Fitting a nanobody to a DUF370 domain-containing protein

Oily and charged side chains lie close together at this site on a DUF370 domain-containing protein from Bacillota. Methionine, leucine and tyrosine share its helices, strands and loops with aspartate, glutamate and arginine. A binder must cover the former without depriving the latter of polar partners.

Target sequence: MLLHIGGDTVVRTGDIIGIFDMDTSTVGKATRDFLTKAEQQKRVQYVNYDLPKSYVLTKETVYISPLNVSTLIKRWK

Starting nanobody: DVQLVESGGGLVQPGGSLRLSCAASESIYLRGLVAWYRQGPGEQRELVAVIYSNGSTRYADSVKGRFTISRDNAKNMVYLLMSNLRPEDTAVYYCNRLGLEPWGQGTQVTVSS

In silico complex, binder last:
Amino acid sequence: MLLHIGGDTVVRTGDIIGIFDMDTSTVGKATRDFLTKAEQQKRVQYVNYDLPKSYVLTKETVYISPLNVSTLIKRWK
Amino acid sequence: DVQLVESGGGLVQPGGSLRLSCAASESIYLRGLVAWYRQGPGEQRELVAVIYSNGSTRYADSVKGRFTISRDNAKNMVYLLMSNLRPEDTAVYYCNRLGLEPWGQGTQVTVSS
């Protein structure tokens, strides 16, 4: 099953580890460490260059999305 | 583990200008997206401006045309130039890479009227 996360970008829902709001600090240390490592390893992909609202975490790639978390959750269903 | 440090805040009159600085301890912290956020009294933190690694910039509607975000990779600095300041711009300003903890202490901007 595919989730459209903005622009022309789609992600397999089976690959998604989590979806997080850019404006909050609700993630734990392990998630922060994973994201820091992904950025250092250049595994961060920008969906487009609009104002970012969320990130979509997968095993290989972190996507920066202009869609808010509620929109992504609605599309997931 | 302080990655980004904010400075340059102060007291300014309405219509005034101020430049905030975001200093990175290492260049790695500026290779990705860097953003300025602000949090006013009793408000949630809001995104104000973003600069992408390719130099593209975007702004919240409330500050568009008044604020300018820029990056100087040689100095490991990101700046927020704020012009035509208004009382509603009064807030603690933070710079951050992915909108994630830890947040710095921020820098207070007060626009007095």
């Amino acid at each position: 099953m595919l989730l459209h996360i903005g622009g022309d970008t789609v992600v397999r829902t089976g690959d998604i580890i989590g979806i997080f709001d850019m404006d909050t600090s609700t993630v734990g240390k392990a998630t922060r460490d994973f994201l820091t490592k992904a950025e250092q390893q250049k595994r961060v992909q920008y969906v487009n260059y609009d104002l970012p609202k969320s990130y979509v975490l997968t095993k290989e790639t972190v996507y920066i999305s202009p869609l808010n978390v509620s929109t992504l959750i609605k599309r997931w269903k | 583990d302080v990655q980004l440090v904010e400075s340059g805040g102060g007291l300014v009159q309405p219509g005034g200008s101020l430049r905030l600085s975001c200093a990175a301890s290492e260049s790695i912290y500026l290779r990705g997206l860097v953003a300025w956020y602000r949090q006013g009294p009793g408000e949630q933190r809001e995104l104000v401006a973003v600069i992408y690694s390719n130099g593209s910039t975007r702004y919240a509607d409330s500050v568009k045309g008044r604020f300018t975000i820029s990056r100087d990779n040689a100095k490991n600095m990101v700046y927020l130039l704020m012009s035509n300041l208004r009382p509603e711009d009064t807030a603690v300003y933070y710079c951050n890479r992915l909108g994630l903890e830890p947040w710095g202490q921020g820098t207070q901007v007060t626009v007095s009227s």

All structures and binding changes here come from computer prediction, not laboratory measurement. Each step mutates the parent, the best design so far, which is replaced only when a variant improves on it. Mutated residues belong to the nanobody, and their contact partners to the target. Numbering is sequential along each chain, and CDR1 to CDR3 are the nanobody's variable loops.

1. The starting design has no reliably modelled binding position, so no contacts can be assigned to the residues changed by p.Gly32Glu + p.Val50Met + p.Leu98Lys, one in each CDR. Predicted binding is reduced. The variant's position is also uncertain, leaving the decline unexplained.

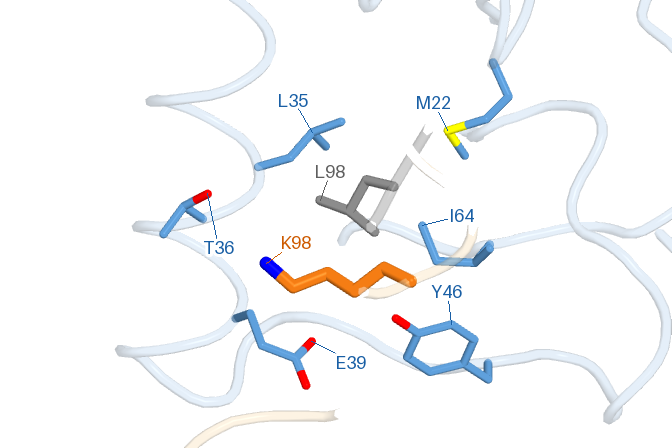
Mutation p.Leu98Lys near target Leu35 and Glu39, with the old side chain gray, the new one orange and target residues blue. Throughout, dashed lines are the polar contacts of just the one model drawn; the text counts only contacts that most of the models share.

2. In CDR2, p.Tyr59Phe removes a hydroxyl from a residue with no established partner. Predicted binding is essentially unchanged. The model still cannot place the nanobody with confidence.

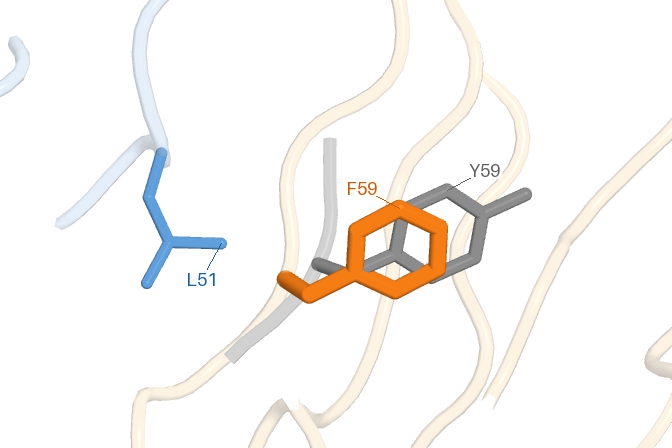
Mutation p.Tyr59Phe beside target Leu51.

3. The combination p.Tyr52Ile + p.Leu98Tyr + p.Gly99Thr alters CDR2 and CDR3, still without known contacts. The predicted effect is positive, and this variant becomes the parent. A defined complex appears, with Ile52 against target Tyr46 and Tyr49. Tyr98 packs against Leu35, Glu39, Tyr55 and Ile64, hydrogen-bonding to Glu39 and, through a backbone bond, to Tyr55. Thr99 touches Met22 and bonds to the backbone of Ser25 and Val27. Tyrosine's ring and hydroxyl plausibly suit this mixed surface, but the three mutations share the credit.

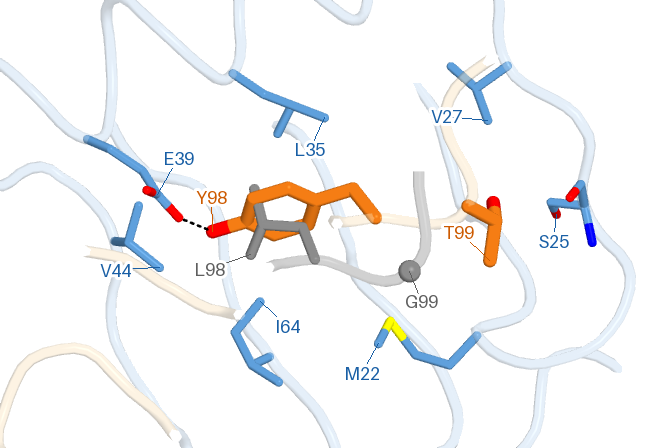
Mutations p.Leu98Tyr and p.Gly99Thr among target Met22, Ser25, Val27, Leu35 and Glu39.

4. With p.Gly32Ala + p.Arg58Gly + p.Tyr98Lys, Tyr98 changes alongside Gly32, which grazes target Glu39 and Tyr46, and Arg58, which lies along Tyr49, Asp50 and Leu51 and bonds to Tyr49's backbone. The variant scores far below the parent. Its placement becomes unreliable, perhaps because two well-connected side chains are lost together.

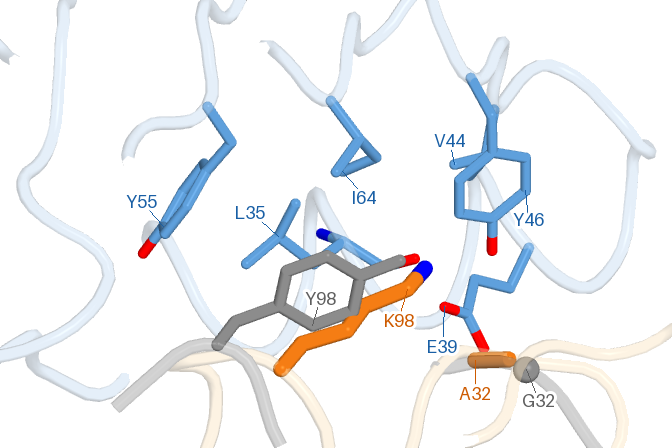
Mutations p.Tyr98Lys and p.Gly32Ala overlaid on the parent complex, near target Leu35, Glu39 and Tyr46.

5. The set p.Arg58Ile + p.Thr99Ala + p.Leu100Ser replaces that same arginine, the threonine beside target Met22, and a leucine touching Val27 and Arg32. It is predicted to boost binding and is carried forward. Ile58 meets Tyr49, Leu51 and Pro52, Ala99 touches Ser25, and Ser100 stays against Arg32. Tyr98 gains Met22 as nanobody Leu33 loses it, and nanobody Val2 reaches Arg32. Isoleucine may suit its nonpolar neighbours, while the smaller residues may let CDR3 settle.

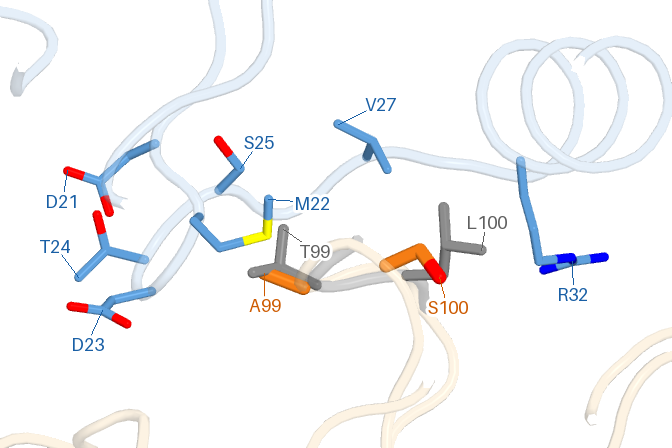
Mutations p.Thr99Ala and p.Leu100Ser beside target Ser25, Val27 and Arg32.

6. Next, p.Ile52Met + p.Arg97Ser + p.Ala99Lys changes the residues touching target Tyr46, Tyr49 and Ser25, plus Arg97, which hydrogen-bonds to Thr36 and forms a salt bridge with Glu39. Predicted binding is sharply reduced. No dependable complex remains; the missing salt bridge and crowding at 99 are both possible causes.

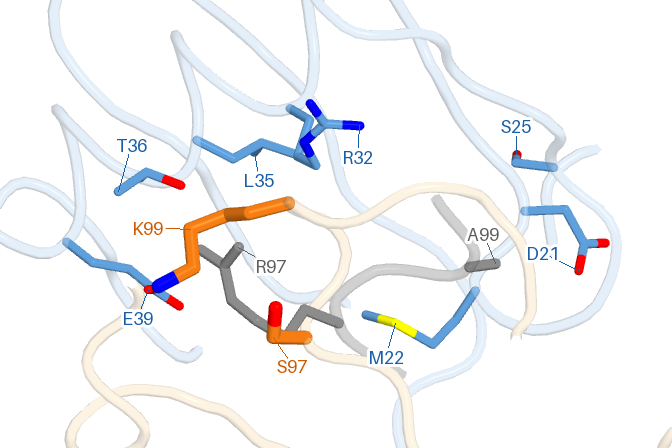
Mutations p.Ala99Lys and p.Arg97Ser overlaid on the parent complex, near target Ser25, Thr36 and Glu39.

7. Mutation p.Ser53Gln lengthens a CDR2 residue that only brushes target Tyr46. The variant is predicted to bind better and becomes the parent. Gln53 rests against Glu39 and hydrogen-bonds to its backbone, although nanobody Leu33 loses a contact with Ile64. The added reach probably lets the amide find a partner beyond serine's range.

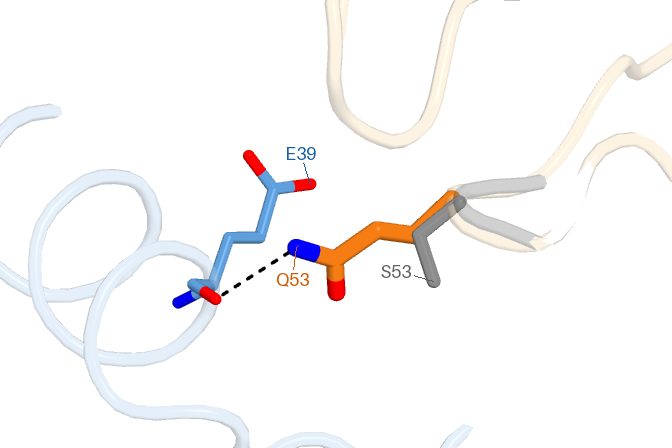
Mutation p.Ser53Gln beside target Glu39.

8. In the parent, Leu33 touches target Met22 and Tyr46 and makes a backbone bond to Glu39, Tyr98 contacts Met22, Leu35, Glu39 and Tyr55, and Ala99 touches Asp23 and pairs backbones with Thr26 and Val27. Applying p.Leu33Ile + p.Tyr98Glu + p.Ala99Leu has a strongly negative predicted effect. The binding position becomes uncertain, and altered shape and added charge cannot be separated as causes.

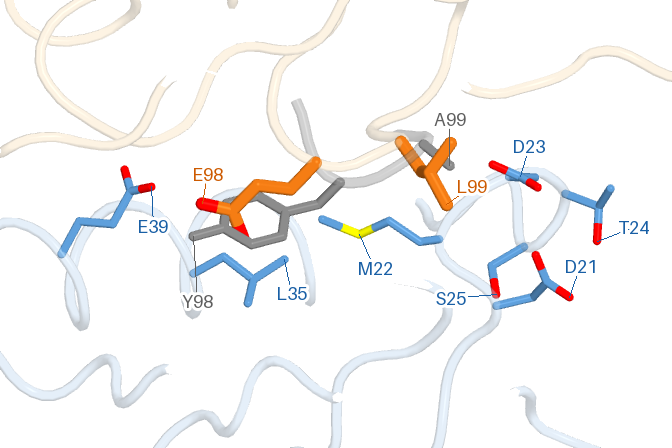
Mutations p.Tyr98Glu and p.Ala99Leu overlaid on the parent complex, near target Met22, Asp23 and Glu39.

9. Mutation p.Pro102Ile changes a CDR3 residue that scarcely meets target Arg32. It is predicted to diminish binding greatly, and the model no longer settles on a complex. Contacts do not explain this; proline's rigid ring may help shape the loop.

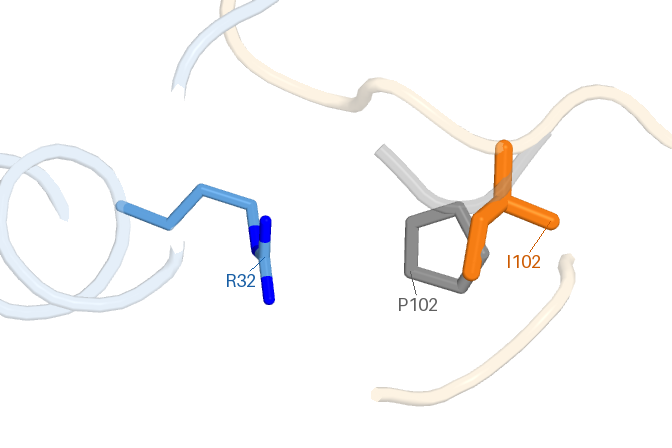
Mutation p.Pro102Ile near target Arg32.

10. With p.Gln53Glu, the amide bonded to the backbone of target Glu39 becomes a carboxylate. The variant scores about level with the parent, which is retained. Glu53 forms a salt bridge with Lys42 instead, apparently trading one polar interaction for another of similar worth.

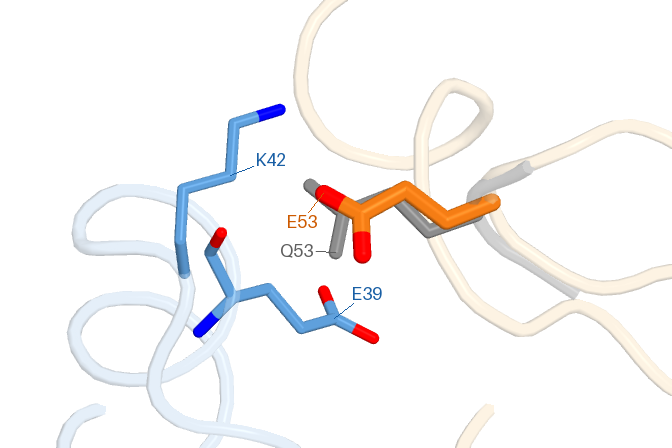
Mutation p.Gln53Glu with target Glu39 and Lys42.

11. Three side chains shrink in p.Tyr29Val + p.Tyr59Gly + p.Ser100Ala: Tyr29 touches target Thr36, Tyr59 skims Leu51, and Ser100 meets Arg32. The variant is predicted to bind much worse. Positions 59 and 100 keep their contacts, but Val29 has no steady partner, Val2 leaves Arg32, and Ile58 loses Tyr49 and Pro52. Glycine at 59 may loosen the neighbouring segment, though no mutation is isolated.

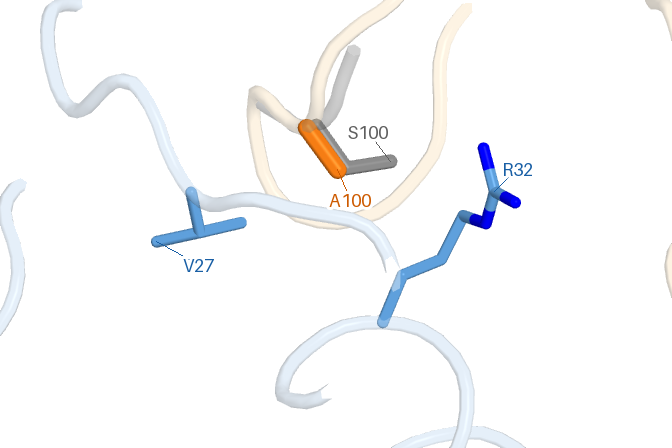
Mutation p.Ser100Ala beside target Val27 and Arg32.

12. Glu101 in CDR3 lies against target Thr26 and makes backbone hydrogen bonds with Val27 and Arg32. After p.Glu101Phe, predicted binding is greatly reduced. No convincing arrangement survives, suggesting that the ring disturbs backbone pairing or that negative charge near Arg32 matters.

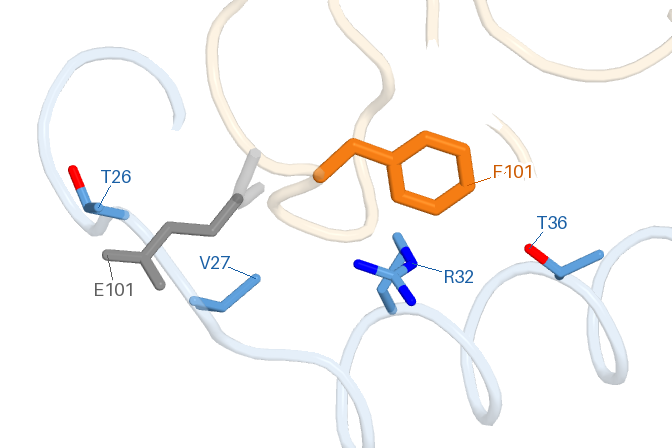
Mutation p.Glu101Phe overlaid on the parent complex, near target Thr26, Val27 and Arg32.

13. The combination p.Gly32Ile + p.Leu33Ile + p.Pro102Ser alters the leucine touching target Met22 and Tyr46, and two residues that graze Glu39 and Arg32, respectively. It scores far below the parent, without a trustworthy placement. Adjacent branched residues may strain CDR1, but losing the proline could suffice.

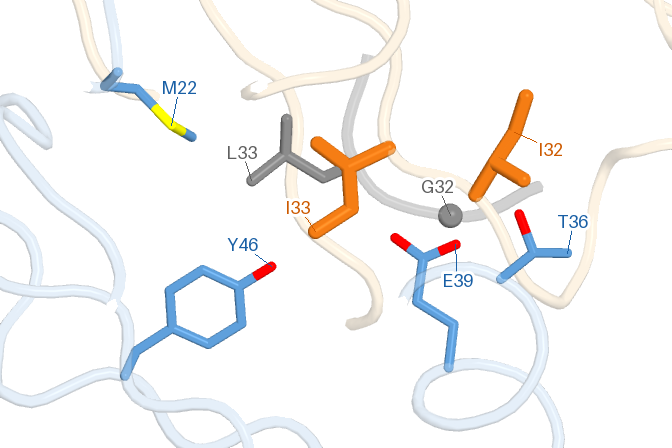
Mutations p.Leu33Ile and p.Gly32Ile overlaid on the parent complex, near target Met22, Glu39 and Tyr46.

14. On its own, p.Tyr98Glu replaces the ring lying among target Met22, Leu35, Glu39 and Tyr55. The predicted effect is strongly negative, and the complex is no longer well defined. A carboxylate here probably faces both oily neighbours and repulsion from Glu39, which could also account for step 8.

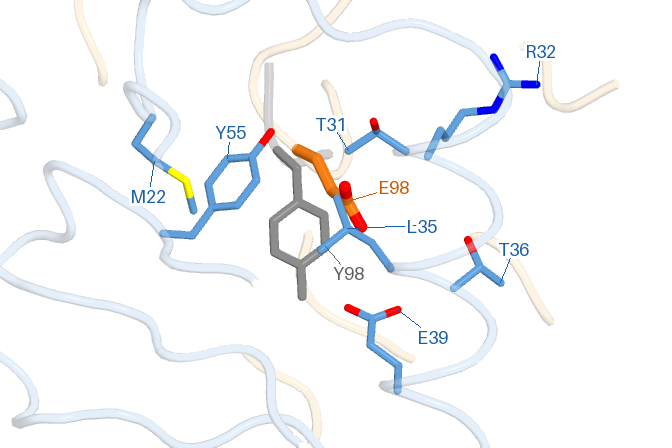
Mutation p.Tyr98Glu overlaid on the parent complex, among target Met22, Leu35, Glu39 and Tyr55.

15. The set p.Ile52Gly + p.Tyr98Asp + p.Ser100Asp changes that tyrosine along with the residues touching target Tyr46, Tyr49 and Arg32. The variant is predicted to bind far worse and cannot be placed reliably. An acid at 98 is again suspect, so little can be concluded about the other two mutations.

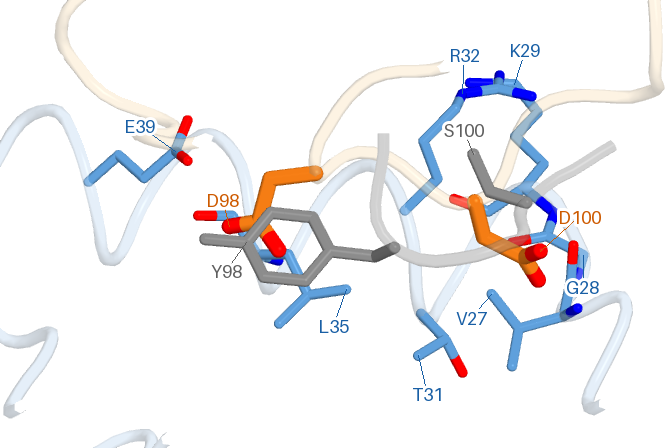
Mutations p.Tyr98Asp and p.Ser100Asp overlaid on the parent complex, near target Arg32, Leu35 and Glu39.

16. Mutation p.Glu101Trp returns to the glutamate bonded through its backbone to target Val27 and Arg32. It is predicted to diminish binding severely. Trp101 packs against Arg32 but lacks both bonds, and backbone bonds from Leu47 to Asp23 and Ala99 to Thr26 also disappear. New packing by nanobody Ile28, Tyr98 and Ala99 apparently cannot compensate, and both aromatics tried at 101 seem ill suited.

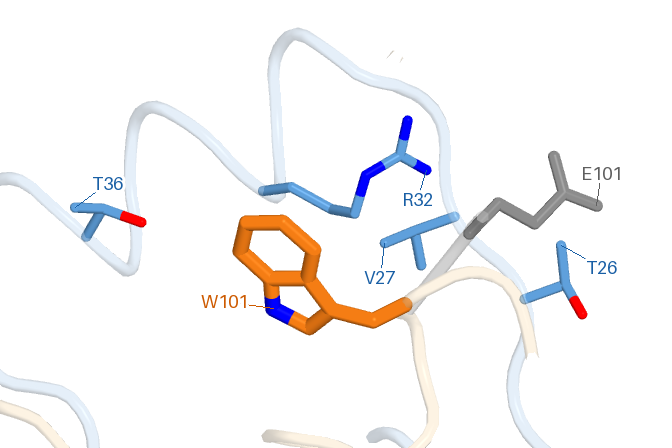
Mutation p.Glu101Trp with target Thr26, Val27 and Arg32.

17. With p.Tyr98Leu, the starting residue replaces the tyrosine hydrogen-bonded to target Glu39 and Tyr55. The variant scores below the parent. Leu98 touches Leu35, Glu39, Tyr55 and Ile64, but both bonds and the Met22 contact vanish, and nanobody Val2, Leu47 and Gln53 each lose an interaction. Nonpolar bulk seems to preserve the complex better than glutamate, while tyrosine adds polar anchoring.

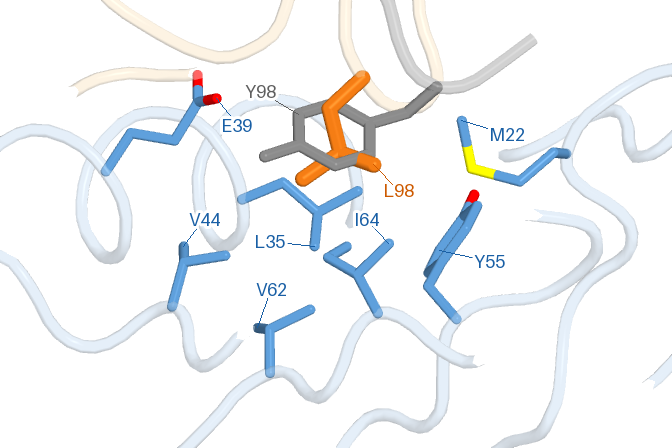
Mutation p.Tyr98Leu among target Met22, Leu35, Glu39, Tyr55 and Ile64.

18. In CDR1, p.Ile28Thr replaces a side chain resting on target Gln40. Predicted binding is improved, and the mutation is kept. Thr28 has no steady partner; Tyr29 gains Arg32 and Ala99 gains Ser25, while Val2 loses Arg32 and Ala99 its bond to Thr26. These exchanges do not clearly explain the gain, though threonine may tolerate exposure to water better.

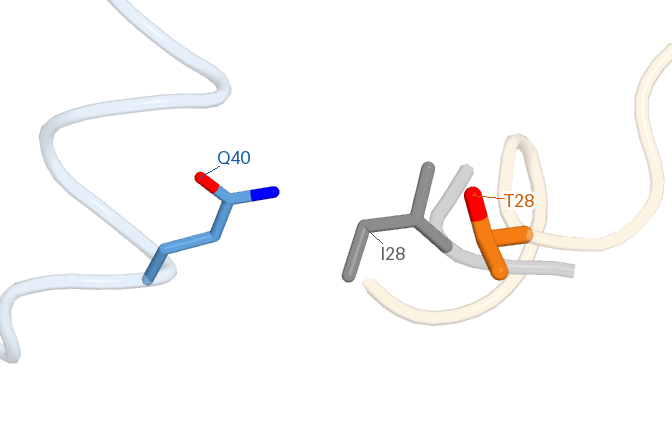
Mutation p.Ile28Thr near target Gln40.

The best design comes from step 18 and carries p.Ile28Thr + p.Tyr52Ile + p.Ser53Gln + p.Arg58Ile + p.Leu98Tyr + p.Gly99Ala + p.Leu100Ser. It has a confidently modelled interface and is predicted to bind far better than the start.

Final sequence: DVQLVESGGGLVQPGGSLRLSCAASESTYLRGLVAWYRQGPGEQRELVAVIIQNGSTIYADSVKGRFTISRDNAKNMVYLLMSNLRPEDTAVYYCNRYASEPWGQGTQVTVSS

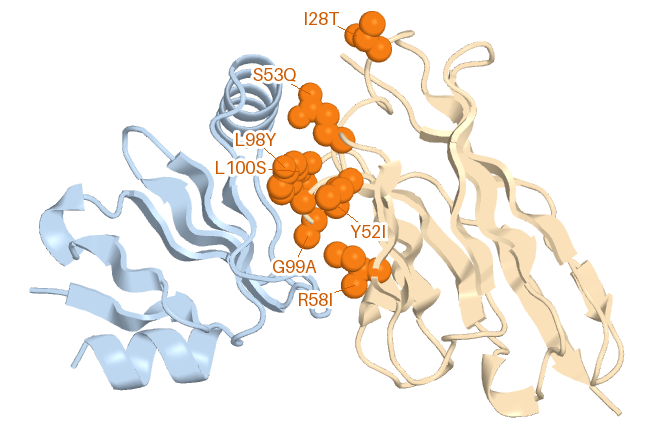
The final complex, with the target pale blue, the nanobody pale orange and side chains differing from the start as orange spheres.

For this target, the predictions favor tyrosine at nanobody position 98, covering target Met22, Leu35 and Tyr55 while bonding to Glu39. Around it, the best model has Arg97 paired with Glu39, small residues at 99 and 100, Glu101 bonded through its backbone, and Pro102. Nonpolar Leu33, Ile52 and Ile58 cover target Met22, Tyr46, Tyr49, Leu51 and Pro52, although these choices are never tested singly. Framework residues Tyr37, Arg45 and Leu47 hydrogen-bond to the target loop from Met22 to Ser25, and Asp1 pairs with target Arg32. The predictions also favor a long polar side chain at 53 and threonine over isoleucine at 28. They argue against charge at 98, aromatics at 101 and replacing Pro102, and more tentatively against bulk at 99.